Biochemist: An exposed methionine sits on a strand in this site on the B5 domain of the phenylalanine--tRNA ligase beta subunit from Nitrobacter winogradskyi.

The target sequence is: PEDRVIDFPLSEIKRLAAIDVPLVEVRRILGHLGFMVAGSGPVVKVAIPTWRTDVQGKADLVEEIVRIVGVDKVPM

The starting minibinder, of 71 residues, is: MTEEERRALEAEYANLGDMIIDNAKMIAKIARILERTGGNSDQVTMADLEKLIRTNAATIARYEEVRALLN

Computed backbone of the complex, before any changes:
């Protein structure tokens, strides 16, 4: 089986989690987790790895992003 | 150009380079899906492919512009 590709409106992060995450950070976070993100917004394409059967839609992607943003709050 | 302005352009340049690579990989992935499904995919369309190609062309153009600004 091949990766699933879905549309991910970047506005879903603000809508569901009330935070602003710029595209460069979305790409960094999701890339680290094995997703591929392409496009420049406002809606990007996300390829979901075949081993992430628990990720089925936009809300799941927001959850992944929020989890990492919480970990990454250490200031430089 | 200020040091701050140069640093921002360098960050943009690196980001654009990464975007170009990711866009190209996704273009190939979408093209393969469309080939395998004969254009009958519920995930992606030919319009999606064409748009991403145009997006990457614009990304490449900006990449070249930033390179020129940095010399």
């Amino acid at each position: 089986p091949e990766d699933r590709v879905i549309d991910f409106p970047l506005s879903e992060i603000k809508r569901l989690a009330a935070i602003d995450v710029p595209l460069v950070e979305v790409r960094r976070i999701l890339g680290h987790l094995g997703f591929m993100v392409a496009g420049s917004g406002p809606v990007v394409k996300v390829a979901i790895p075949t081993w992430r059967t628990d990720v089925q839609g936009k809300a799941d992607l927001v959850e992944e992003i929020v989890r990492i943003v919480g970990v990454d709050k250490v200031p430089m | 150009m200020t040091e701050e302005e140069r640093r921002a352009l360098e960050a943009e340049y690196a980001n654009l380079g990464d975007m170009i690579i990711d866009n190209a990989k996704m273009i190939a992935k979408i093209a393969r899906i469309l080939e395998r499904t004969g254009g009958n995919s519920d995930q992606v369309t030919m319009a999606d492919l064409e748009k991403l190609i145009r997006t990457n062309a614009a990304t490449i153009a900006r990449y070249e512009e930033v390179r020129a600004l940095l010399n």

How do they meet?

Structural biologist: All structures and outcomes here are computed predictions, and real binding may differ. That methionine, target M36, lies against K25, M26 and K29 of the binder's first helix. This helix also reaches target R27 on one side and target E2 and D3 on the other. The binder's loop meets target V5, and its second helix meets target A38, G39 and K45.

Biochemist: What does R32K+D48S do to the binder?

Structural biologist: Predicted affinity decreases sharply. R32, in the first helix, has no stable contact, while D48, in the second, forms a salt bridge with target K45. Serine cannot supply that charge, a plausible cause, but the mutant has no reliable placement and the two replacements are not separated.

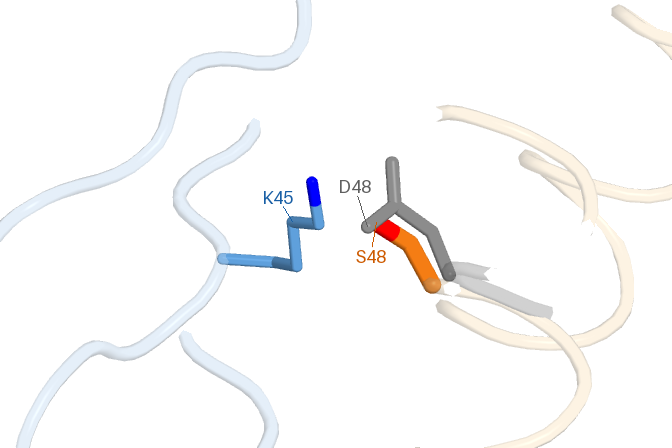
D48S overlaid on the earlier pose near target K45, with the old side chain gray, the new one orange and the target blue. Each close-up shows one of several predicted models, with close polar atoms joined by dashes; the text goes by what most predictions agree on, which may be fewer bonds.

Biochemist: And I20V+K51Q?

Structural biologist: The predicted effect is positive, and this mutant becomes the running best. One replacement shortens a first-helix side chain and the other removes a second-helix charge. Neither position touches the target consistently before or after, so contacts do not explain the gain.

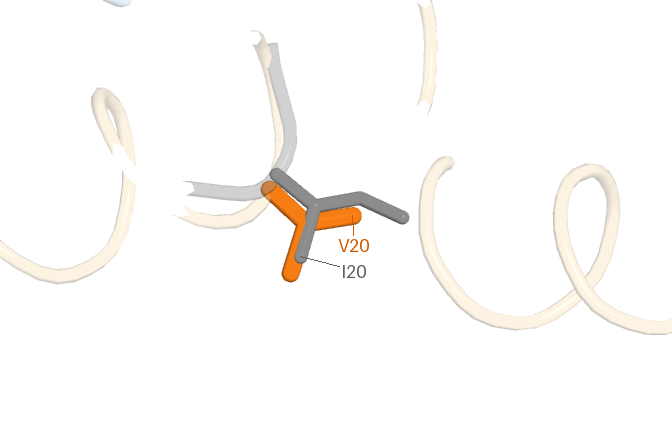
I20V, with no target residue near enough to draw.

Biochemist: What about L52F on that background?

Structural biologist: It is predicted to be very harmful. L52, in the second helix, rests against the small target residue A38, and with phenylalanine the binding arrangement becomes uncertain. The rigid ring may be too bulky for that space.

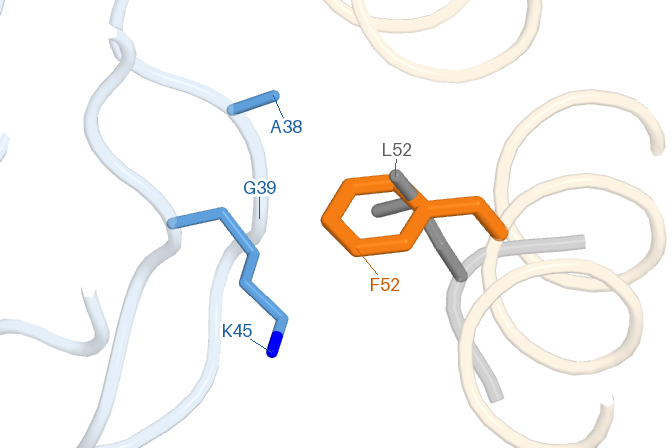
L52F beside target A38, G39 and K45.

Biochemist: How does K25Y+K29R fare?

Structural biologist: The predicted effect is strongly negative. Tyrosine keeps position 25 against target M36. Arginine retains lysine's salt bridge to target D3 and its contacts with target V5 and A47, but leaves M36 and leans on D3. The larger side chains may fit poorly together.

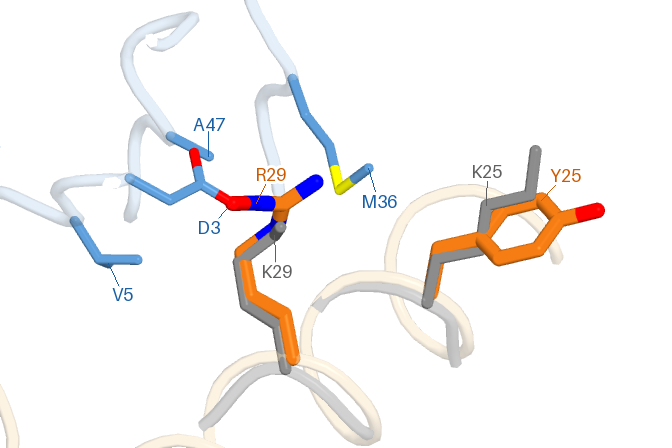
K25Y+K29R with target D3, V5, M36 and A47.

Biochemist: What happens with T55L?

Structural biologist: Predicted affinity decreases. T55, in the second helix, only grazes G39 and S40 in a target loop. Leucine sits more fully against both, but binder M19 loses its contact with target R27. Extra bulk here may shift the binder at a cost elsewhere.

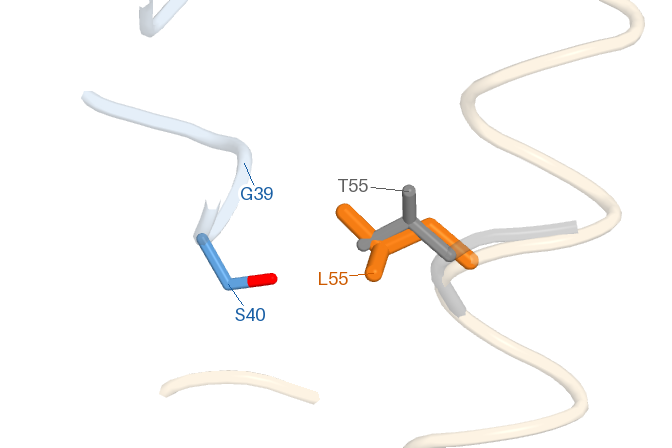
T55L beside target G39 and S40.

Biochemist: And M19R+Q43A?

Structural biologist: This pair is predicted to be very harmful. M19 normally lies against target R27, and Q43, in the binder's loop, hydrogen-bonds to the backbone of target V5. The mutant cannot be placed reliably. Arginine could repel R27 and alanine cannot make that side-chain bond, so either might contribute.

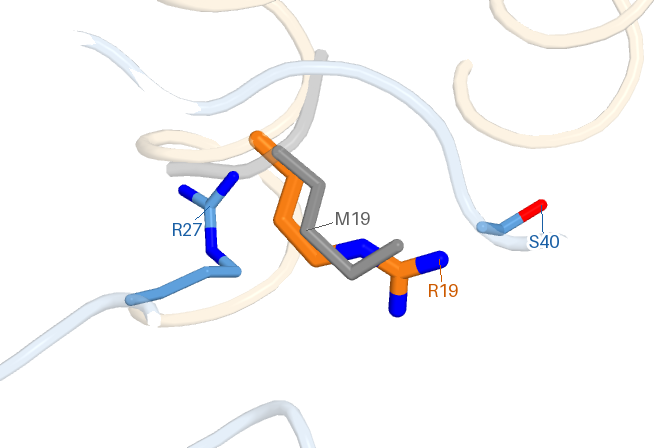
M19R with target R27 and S40.

Biochemist: What does K29R do alone?

Structural biologist: Its predicted effect is negative. Arginine keeps the salt bridge and lies against target D3, but gives up lysine's contacts with target V5, M36 and A47. That suggests nonpolar contact matters here. The loss is smaller than with K25Y+K29R, so the tyrosine probably adds harm in that pair.

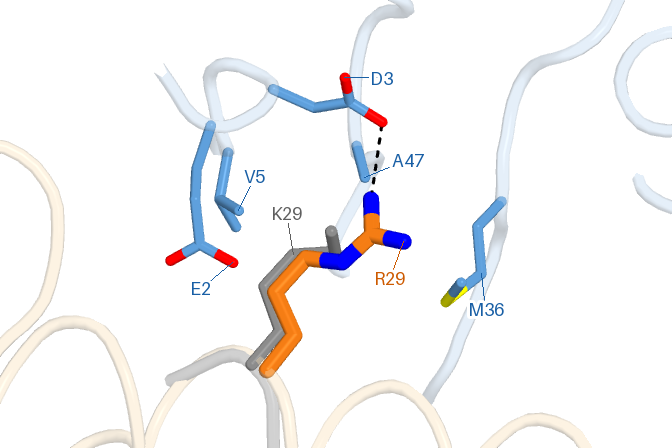
K29R among target E2, D3, V5, M36 and A47.

Biochemist: How about L52Y?

Structural biologist: Predicted affinity decreases greatly. Where leucine touches target A38, tyrosine touches target A38, G39 and K45 and hydrogen-bonds to the backbones of A38 and K45. Those added contacts do not explain the loss, though together with L52F the result suggests that an aromatic ring fits badly.

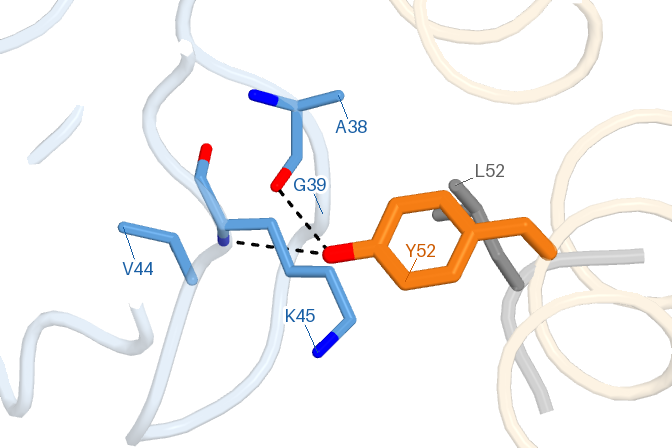
L52Y with target A38, G39, V44 and K45.

Biochemist: What comes of M26Y+Q43N?

Structural biologist: A strongly negative predicted effect. M26 nestles among target V5, M36, A38, K45, V46 and A47, where flexible methionine can presumably adapt better than tyrosine. Asparagine may also be too short for Q43's bond to target V5. With both changed and no dependable structure, the cause stays open.

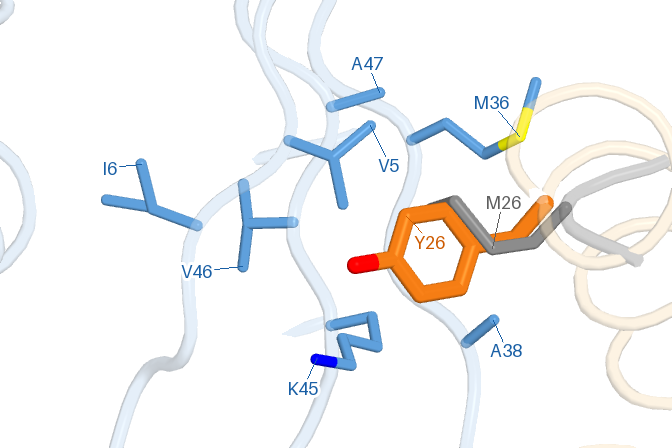
M26Y overlaid on the earlier pose among target V5, M36, A38, K45 and A47.

Biochemist: And M26I+I30Y?

Structural biologist: It is predicted to be very harmful too, and the binder's position is again uncertain. Isoleucine puts a branch near the backbone in methionine's patch, while tyrosine enlarges a first-helix neighbour that only brushes target K45. Either could disturb the fit against the strands.

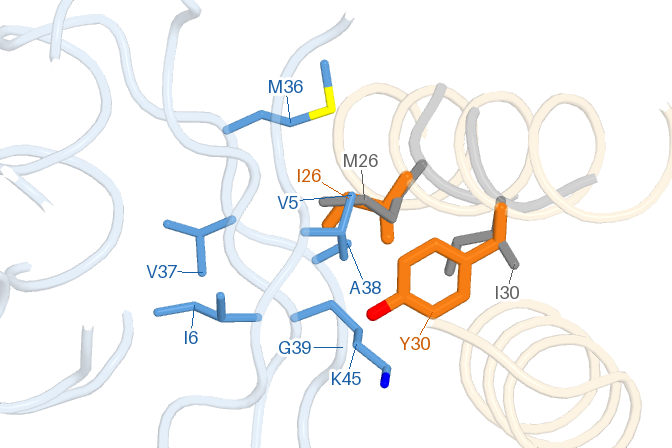
M26I+I30Y overlaid on the earlier pose near target V5, M36, A38 and K45.

Biochemist: What about Q43M?

Structural biologist: It is predicted to be harmless, with no clear gain, so the running best keeps glutamine. The hydrogen bond to the backbone of target V5 gives way to contact with target R4. That bond seems dispensable, at least when another contact takes its place.

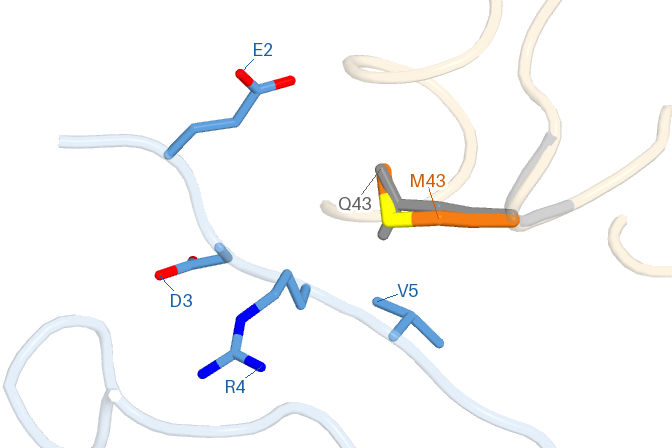
Q43M beside target E2, D3, R4 and V5.

Biochemist: How does K25A+L52V turn out?

Structural biologist: Predicted affinity decreases steeply. Alanine still touches target M36, but valine leaves target A38 and only skims target K45. Binder M19, I33 and Q43 gain contacts with target S40, D3 and R4, respectively. The shorter side chains may let the binder settle differently, though neither can be blamed alone.

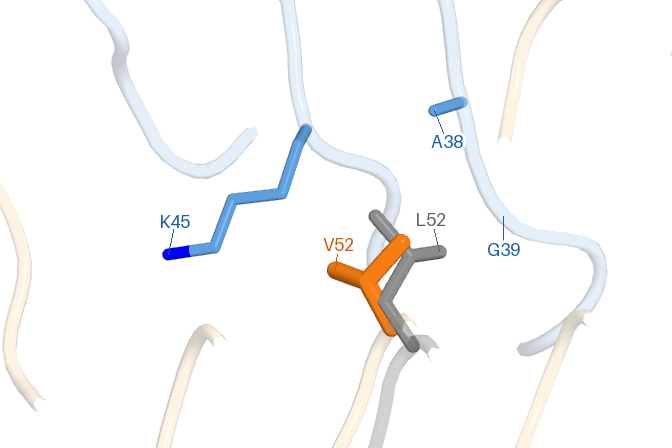
L52V with target A38, G39 and K45.

Biochemist: And R32H?

Structural biologist: This replacement is predicted to be helpful and joins I20V+K51Q in the running best. Neither arginine nor histidine holds a lasting target contact here, but binder K29 now lies against its salt-bridge partner, target D3. The benefit may be indirect.

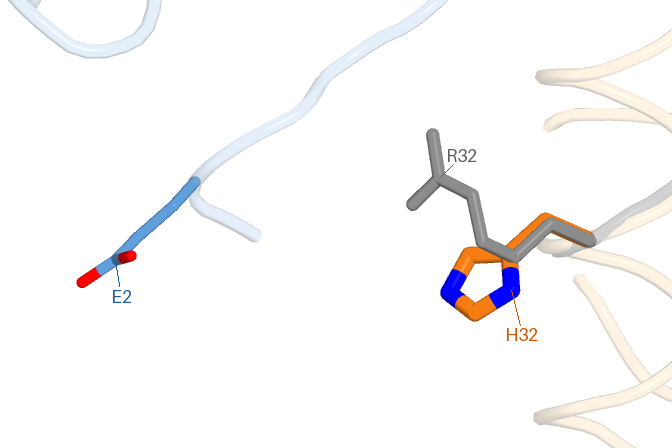
R32H near target E2.

Biochemist: What does N23L do?

Structural biologist: The predicted effect is strongly negative. N23, in the first helix, hydrogen-bonds to the backbone of target G39, which leucine's side chain cannot do. Leucine instead touches target A38, binder L52 moves from A38 to target K45, and binder D48 comes near the like-charged target D7. The asparagine probably helps align both helices.

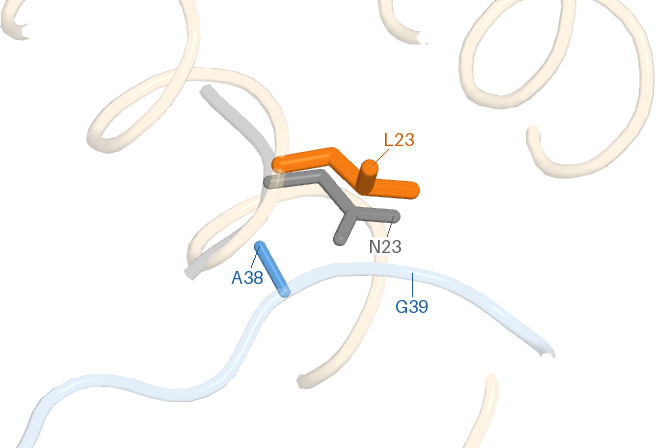
N23L beside target A38 and G39.

Biochemist: How about M19Y+Q43L?

Structural biologist: Predicted affinity decreases greatly. M19 by now only grazes target R27 and S40, and tyrosine lies more fully on R27. That arginine swaps its hydrogen bond from binder N15 to binder N23. Leucine loses Q43's bond to target V5, while binder T55 settles on target G39 and binder D48 nears target D7. The wider rearrangement may be the cost.

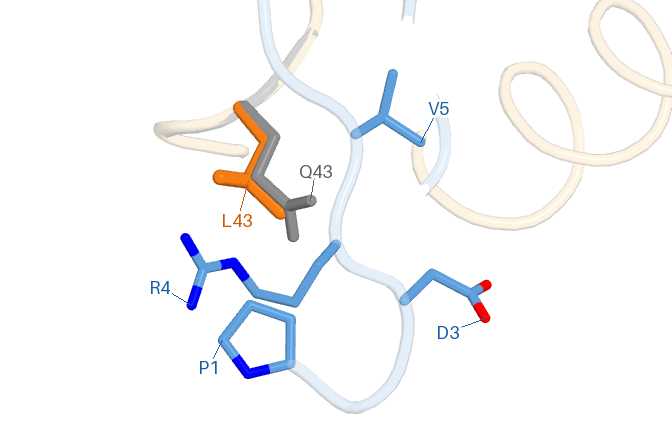
Q43L with target P1, D3, R4 and V5.

Biochemist: And D22S+Q43S?

Structural biologist: That mutant is predicted to be very harmful. In the first helix, D22's salt bridge to target R27 becomes a hydrogen bond. Binder S43 scarcely reaches target V5 and K45, and binder K29 sits less closely on target D3. Since Q43M is tolerated, the lost charge pair is a reasonable suspect, but serine at 43 could also matter.

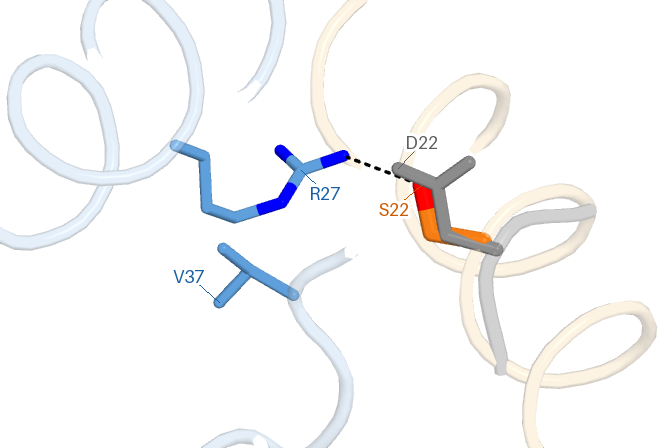
D22S with target R27 and V37.

Biochemist: What happens with K29L?

Structural biologist: Predicted affinity increases greatly, making this the running best. Leucine gives up the salt bridge to target D3 and the contacts with target M36 and A47, keeps target V5 and gains target E2. Given the K29R result, a compact nonpolar side chain may suit this spot, perhaps because no charge has to be drawn out of water.

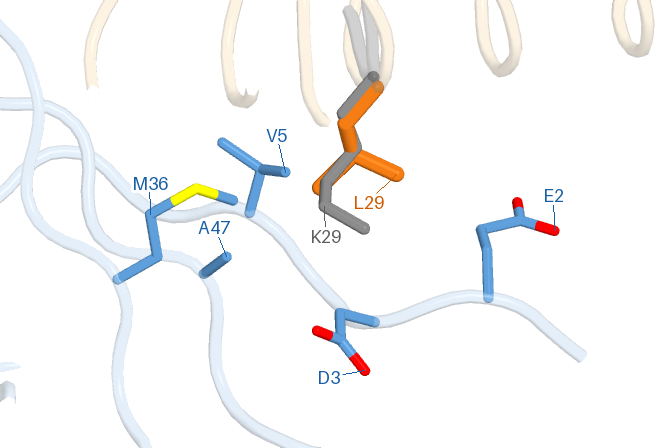
K29L among target E2, D3, V5, M36 and A47.

Biochemist: And L52K+T55I?

Structural biologist: The predicted effect is strongly negative, with no trustworthy arrangement of the complex. Lysine puts a positive charge where leucine meets target A38, close to target K45. Isoleucine adds bulk where threonine brushes target G39 and S40, recalling T55L. Both may contribute.

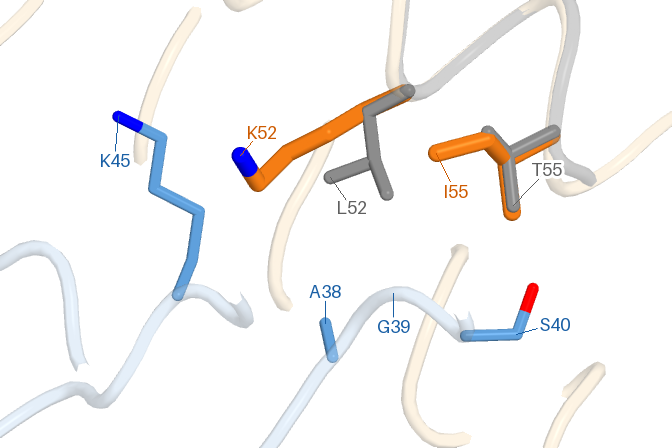
L52K+T55I overlaid on the earlier pose near target A38, G39, S40 and K45.

Biochemist: Which design comes out best overall?

Structural biologist: The one carrying I20V+K29L+R32H+K51Q, with much higher predicted affinity than the start and a confidently modelled interface. Its L29, H32, I33 and R36 gather around target E2, with R36 forming a salt bridge.

Its sequence is: MTEEERRALEAEYANLGDMVIDNAKMIALIAHILERTGGNSDQVTMADLEQLIRTNAATIARYEEVRALLN

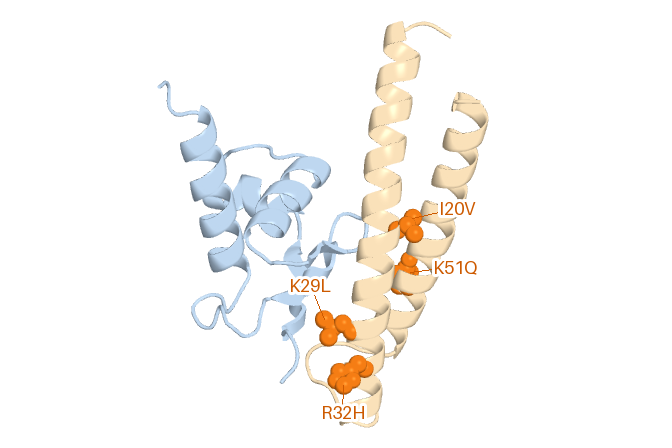
The final complex, with the target pale blue, the binder pale orange and side chains changed from the start as orange spheres.

Biochemist: So what does this target want from a binder?

Structural biologist: The predictions favor nonpolar, nonaromatic side chains against its strands: leucine at 29 by target V5, leucine at 52 on target A38, and methionine at 26 between them. Around these they favor asparagine at 23 for the backbone of target G39, and aspartates at 22 and 48 for target R27 and K45. The evidence for 22, 26 and 48 comes only from paired replacements. Histidine is preferred to arginine at 32, and position 43 accepts glutamine or methionine. The predictions argue against aromatic rings at 52, arginine at 29 and leucine at 23 or 55, even where these make new contacts.